Designing a minibinder against a surface-adhesin protein E-like domain

A phenylalanine, set between a glycine and an isoleucine, presents its aromatic ring at one site on the surface-adhesin protein E-like domain-containing protein from the OM43 clade. A 63-residue helical minibinder was varied against this site. All structures and effects on binding described here came from computation, not from experiment.

Target sequence: MILRTLIFCFTLLSISAHAEFEFVTTNEDLDEIYFIDLSTLDILKNDHKTVQVLINYQNGFITNNSTVAFSALEENIYDCNKDTIENNFIEYYSETNARGDMVYKNDELSEFIVDFDSPEYRIKEKICN

Starting binder: MERLERLGALARKLFNRGFDPDDYEAIRAALAEELGPDEATDENVEEVAKILKQFAYQEKRGR

Predicted structure:
């Protein structure tokens, strides 16, 4: 009785903890597919918005420590009034959809300019409009 | 994954040397020199070029 109930509860918790990834765009040249996690979308001061971004590497990605990743999960802050993004971290995973093992992480803050034709620009358009 | 890791290691060296991802003949020559003439295939050139483009994109983002 108690064991069956615990197993059912763990199953429900796993389902409820599942990230809600919404497709945004592809980078066909690099075999990359970009999603946002709508459950992490938040509105900040001064028309800034934060969201976590999932990138699936269909044919793999070589990290800075030479490991192979098939996905990355990153957190970005978008300035909806400028072309700047602040990346808080990027985590690389051994399987798609941020599953498997984390094989590399860079959590140094980075600020960069968004190119008009980039996946990040498509994400900015989606969340800022 | 051995092939992707081998080509990735070469791509890292070429990226640090400033190779142009669109210069397929330079990439082909580097493949022949570093890994051997049998490795300088069109498939390997295209894979290295793609990896170089991935590295360049991350570098633009401060990664």

In the starting model, the binder's third helix lay across target L30, F61 and I62 and formed salt bridges with nearby acidic residues. Its first helix met target G60, I62 to N64 and V68, while its C-terminal tail reached target N87, I90 and N106. Each design was built on, and compared with, the current lead, initially this starting binder.

The first design, G62H/R63H, gave a predicted loss. In the tail, H62 gained hydrogen bonds to target E74 and N87 and packed against N87 and I90. However, H63 surrendered the arginine's hydrogen bonds to target N64, N87, N106 and E108, and only grazed S110. The new contacts apparently did not compensate.

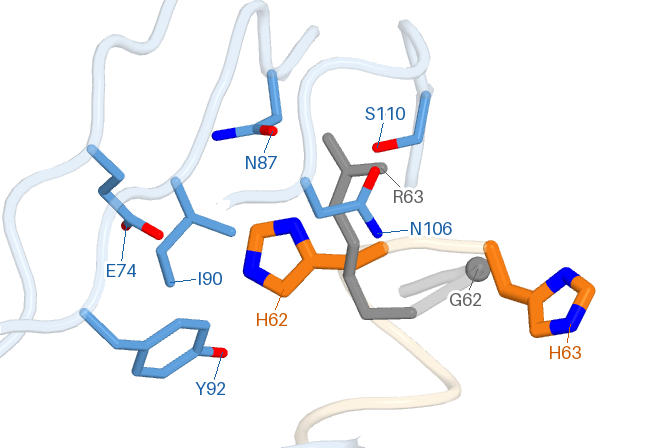
G62H/R63H near target E74, N87, I90 and N106, with the old binder laid onto the new pose, old side chains in gray, new ones in orange and target residues in blue. Each close-up shows one of several predicted models, with close polar atoms joined by dashes; only those that persist from model to model count as bonds in the text.

R12A was predicted to be severely damaging. This first-helix arginine had hydrogen-bonded to target N64 and the backbone of T63. Alanine has no polar side chain to do so, and the model could no longer place the binder reliably. Since nothing else changed, the arginine appeared to be an anchor.

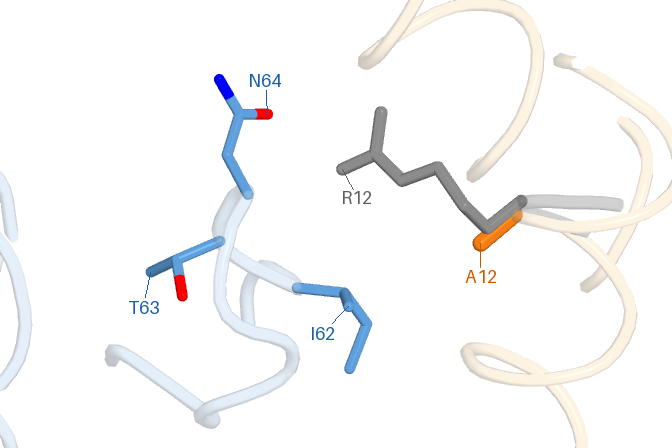
R12A beside target I62, T63 and N64.

R12Y/Y57W was also far less likely to bind, by the model, and had no dependable pose. Tryptophan removed the third-helix hydroxyl available to hydrogen-bond with target E120, but losing R12 could have been enough to explain the result.

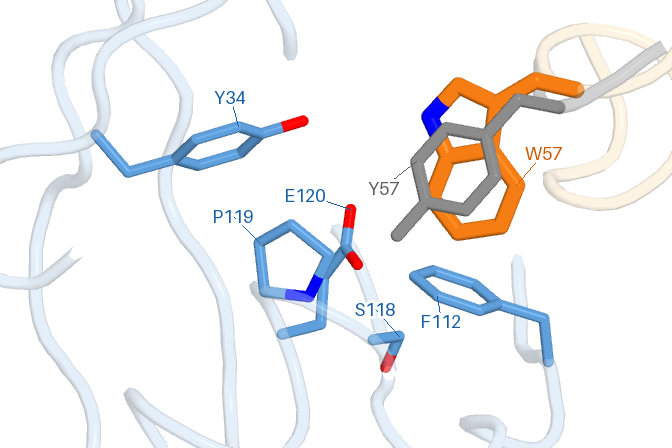
Y57W near target Y34, P119 and E120.

E5R/Q54K was predicted to be tolerated. R5 lost most of the glutamate's contact with target V68. K54 kept the glutamine's packing against target L30 and F61 and added a hydrogen bond to the G60 backbone, suggesting that another long hydrogen-bond donor could serve here. The lead was unchanged.

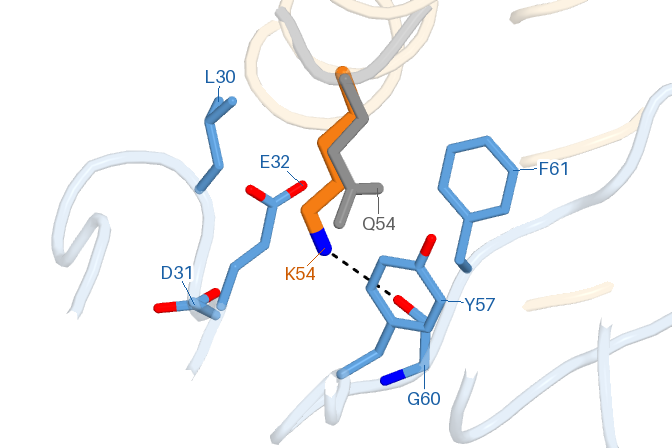
Q54K near target L30, G60 and F61.

With K50A/K60L, predicted affinity decreased. The two third-helix lysines had formed salt bridges, K50 with target D31 and K60 with target D115. Their uncharged replacements merely brushed target L30 and F112, respectively. Either lost charge pair, or the reduced packing at position 50, could have contributed.

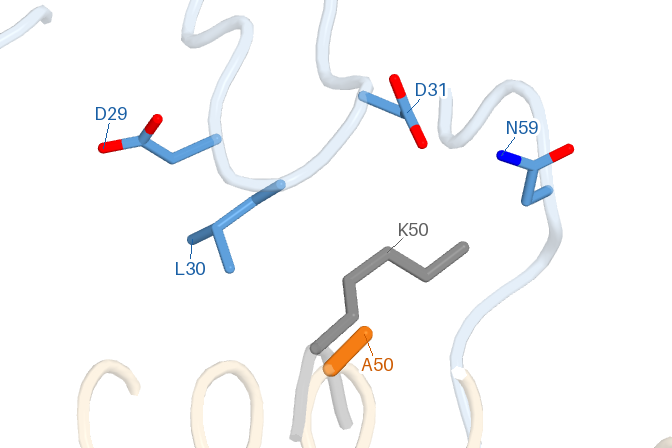
K50A beside target D29, L30 and D31.

Q58S/K60Q was computed to be unfavorable. Serine was too short to retain the glutamine's packing on target F61, and neutral Q60 lost the salt bridge to target D115. The binder's R63 also traded its contacts with target N87 for a salt bridge to E74, so no single cause stood out.

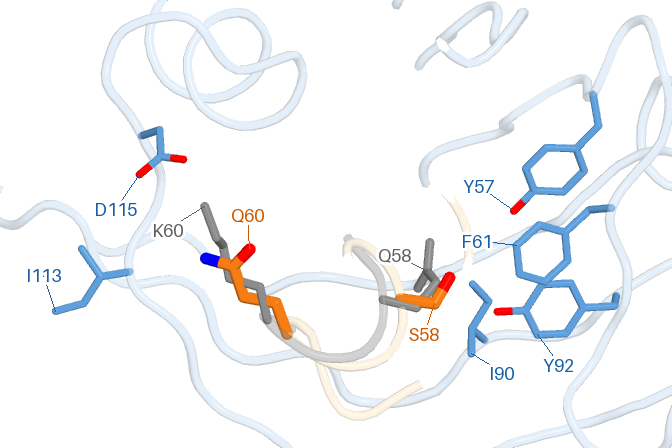
Q58S/K60Q near target F61 and D115.

L4I left predicted affinity essentially unchanged and was not retained. The first-helix leucine had packed against target G60, I62 and V68, and isoleucine kept the first two contacts. This largely nonpolar patch seemed to accept either shape.

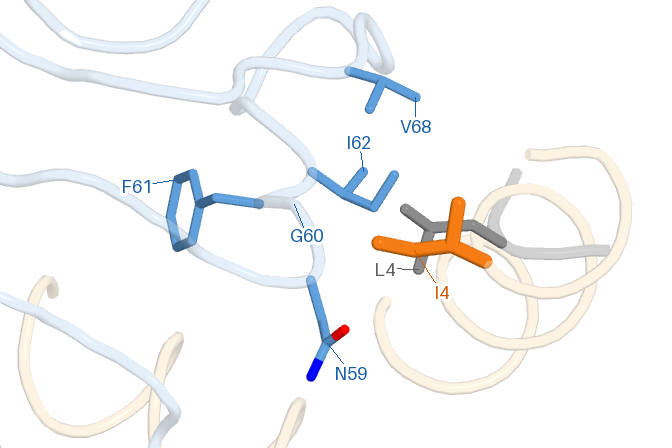
L4I against target G60, I62 and V68.

L4E, at the same position, produced a predicted loss. Glutamate made only glancing contact with target I62 and V68, and the binder's E5 lost its packing on V68. A carboxylate is costly to desolvate against hydrocarbon, which probably explains why it fared worse than leucine or isoleucine.

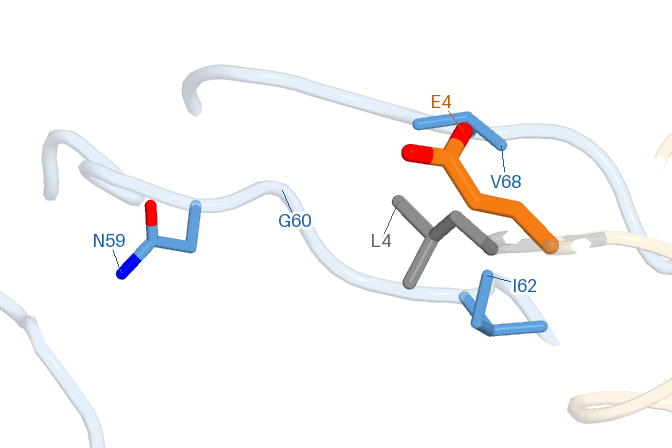
L4E near target G60, I62 and V68.

L4A/R61M brought a large predicted loss, with no reliable docking arrangement. Alanine offered less nonpolar surface than L4. Methionine could not reproduce the salt bridges from R61, late in the third helix, to target E74 and E120. The two effects could not be separated.

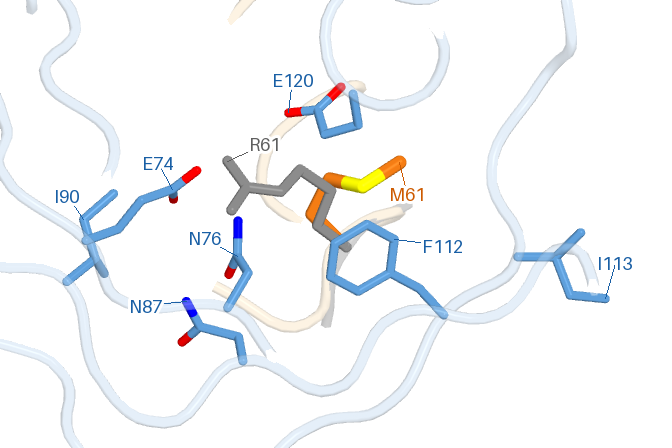
R61M near target E74, F112 and E120.

K50L/Y57R was predicted to be advantageous and became the current lead. Where tyrosine had contacted only target E120, R57 formed salt bridges with E32 and E120, hydrogen-bonded to Y34 and packed on P119. L50 gave up the salt bridge to target D31 and lay only lightly against L30, while the binder's Q54 gained a hydrogen bond to the target G60 backbone. A positive charge between two glutamates plausibly helped, although neither replacement was tested alone.

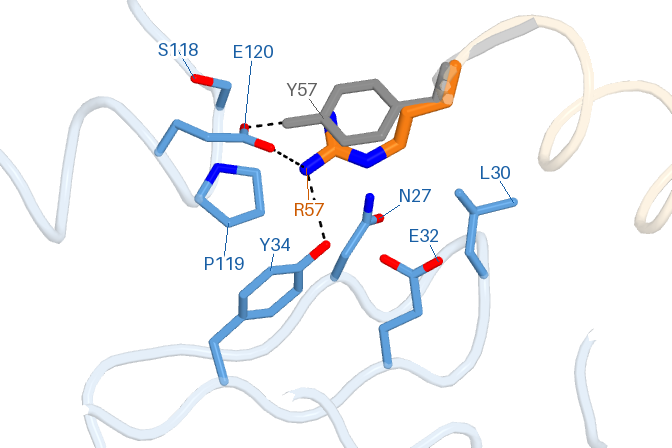
Y57R among target E32, Y34, P119 and E120.

E47Q increased predicted affinity again and was carried forward. The third-helix glutamate had hardly met target N59, whereas glutamine hydrogen-bonded to its backbone. An amide can donate a hydrogen to a backbone carbonyl, which a carboxylate cannot, and shedding a negative charge may also have suited this acidic target. The gain came even though R12 lost its bond to target N64 and R57 its salt bridge to target E32.

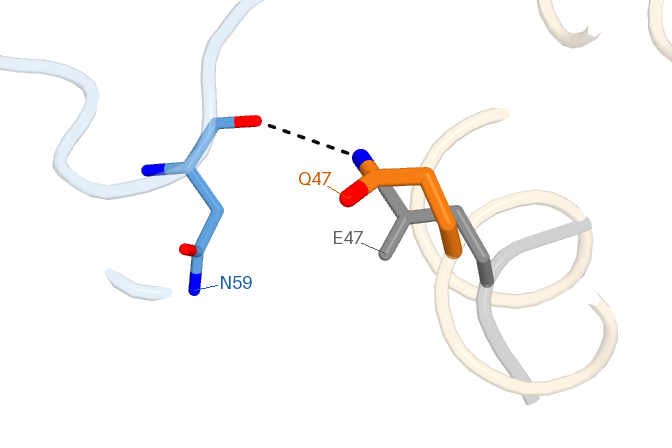
E47Q beside target N59.

L50A/R57H was less likely to bind, by the model. In the current lead, L50 had settled against target L30, which alanine scarcely reached. Histidine kept a hydrogen bond to target E120 but lost the salt bridge and the bond to Y34. The hydrogen bond from Q47 to target N59 also disappeared.

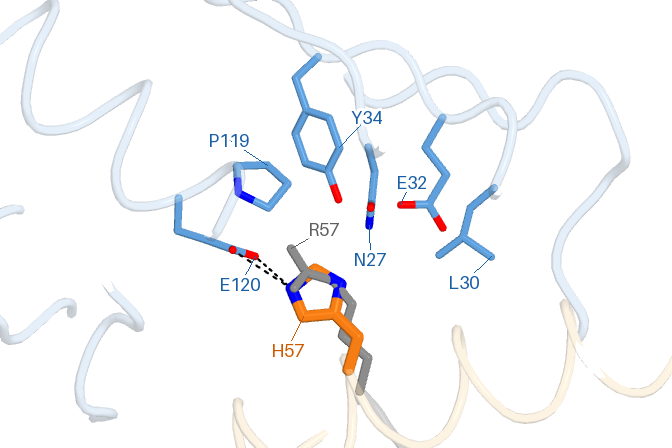
R57H near target Y34 and E120.

R57V/R63Q yielded a predicted gain and became the current lead. Valine abandoned target Y34 and E120, making only faint contact with L30. Q63 lost much of the arginine's network, and its backbone hydrogen-bonded to target N64 and N106. These local losses did not explain the gain. Elsewhere, however, Q54 and Q58 both gained hydrogen bonds to the target I62 backbone, and Q58 another to the N64 backbone. Removing two long side chains may have let the third helix sit more closely on this stretch.

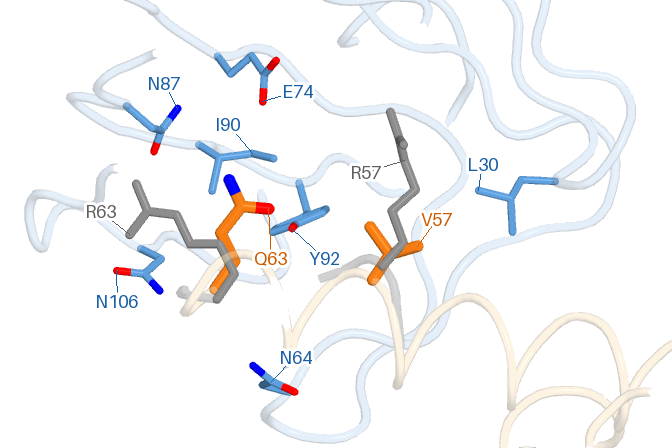
R57V/R63Q near target L30, N64 and N106.

For R12N/Q58S, predicted affinity fell sharply, and the model found no trustworthy pose. Both replacements were polar but shorter. Asparagine probably could not reach the target T63 backbone as R12 had, and serine was unlikely to match Q58, which packed on target F61 and N64 while bonding to the I62 and N64 backbone.

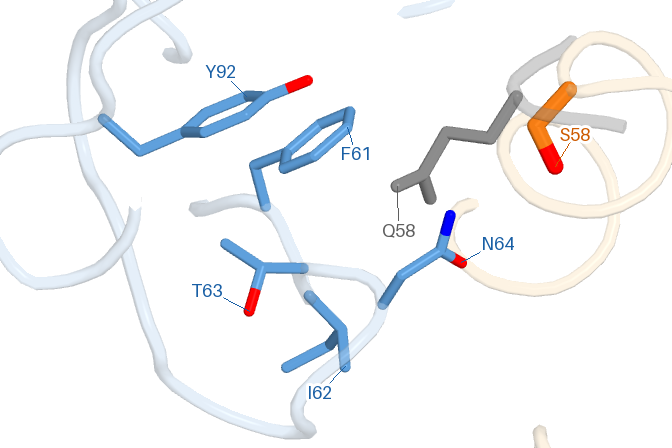
Q58S near target F61, I62 and N64, with the variant laid onto the earlier design's pose.

I51F/Q54E was computed to be unfavorable. F51 extended the isoleucine's packing from target I62 to F61 as well. E54 still lay on F61, but it lost the hydrogen bonds to the target G60 and I62 backbone and put a negative charge near target E32. The binder's Q58 lost its backbone partners too. These polar losses probably outweighed the added packing.

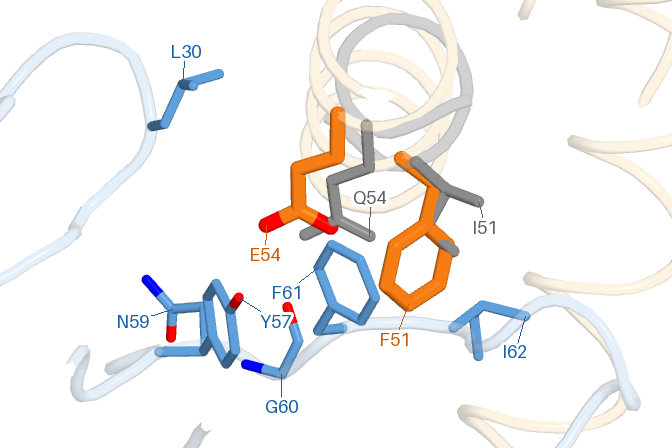
I51F/Q54E near target G60, F61 and I62.

L50N/F55N was predicted to be very damaging, leaving the binder's placement uncertain. L50 had rested against target L30, and F55 against target I62. Small polar amides were presumably poor substitutes at these hydrophobic contacts, though their separate costs were unknown.

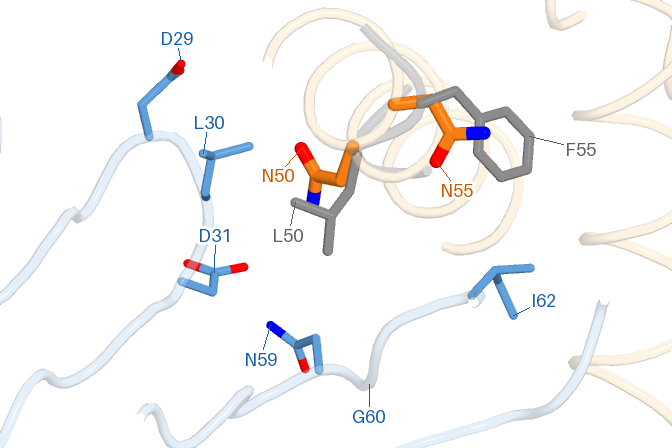
L50N/F55N near target L30 and I62, with the variant laid onto the earlier design's pose.

Q58A/Q63I resulted in a large predicted loss. I63 kept a backbone hydrogen bond to target N64 and packed on I90, but lost the bond to N106. A58 barely reached target F61 and lost the glutamine's hydrogen bonds, while Q54 lost its bond to the target I62 backbone. Disruption of this central network was the likelier cause, but it was not isolated.

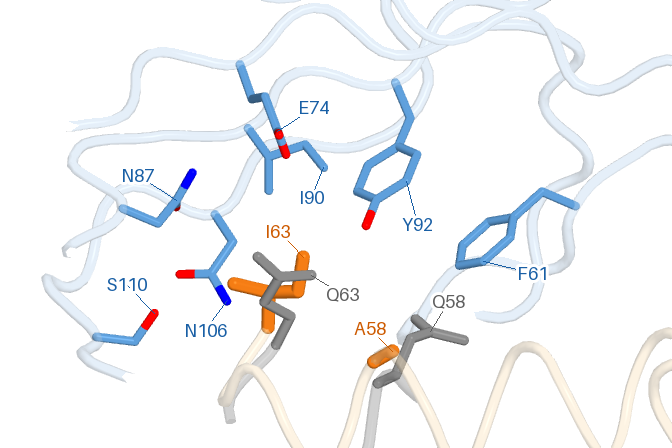
Q58A/Q63I near target F61, I90 and N106.

The best design overall therefore carried E47Q/K50L/Y57V/R63Q. By the model, it was far more likely to bind than the starting binder, and its interface was predicted with confidence.

Final binder: MERLERLGALARKLFNRGFDPDDYEAIRAALAEELGPDEATDENVEQVALILKQFAVQEKRGQ

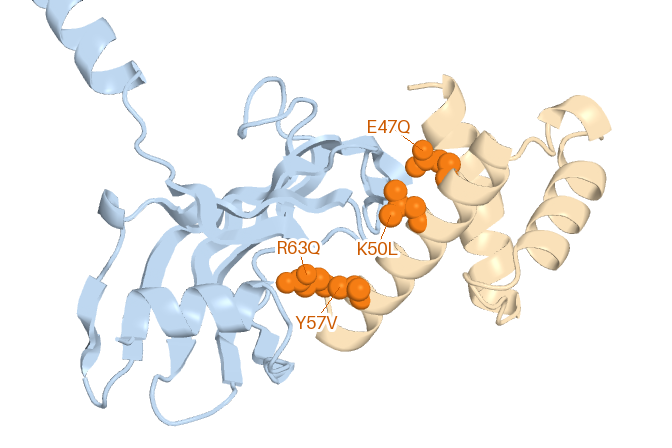
The final complex, with the target in pale blue, the binder in pale orange and side chains that differ from the start as orange spheres.

The predictions favor a binder that hydrogen-bonds along the target backbone from N59 to N64, using arginine at binder position 12 and glutamines at 47, 54 and 58. Single replacements supported R12 and Q47 directly, whereas the evidence for 54 and 58 came from paired changes. Around these bonds, the model favors nonpolar side chains: leucine or isoleucine at binder position 4, near target V68, along with L50 against target L30, and I51 and F55 against target I62. At the edges, the best design paired K53, K60 and R61 with target D29, D115 and E120, respectively, and needed no arginine at 57 or 63.

The predictions argue against replacing R12, shortening Q58, swapping the hydrophobic contacts for polar ones, or placing acids at binder positions 4, 47 and probably 54. They also suggest preserving K60 and R61, and giving the central backbone hydrogen bonds priority over extra peripheral contacts.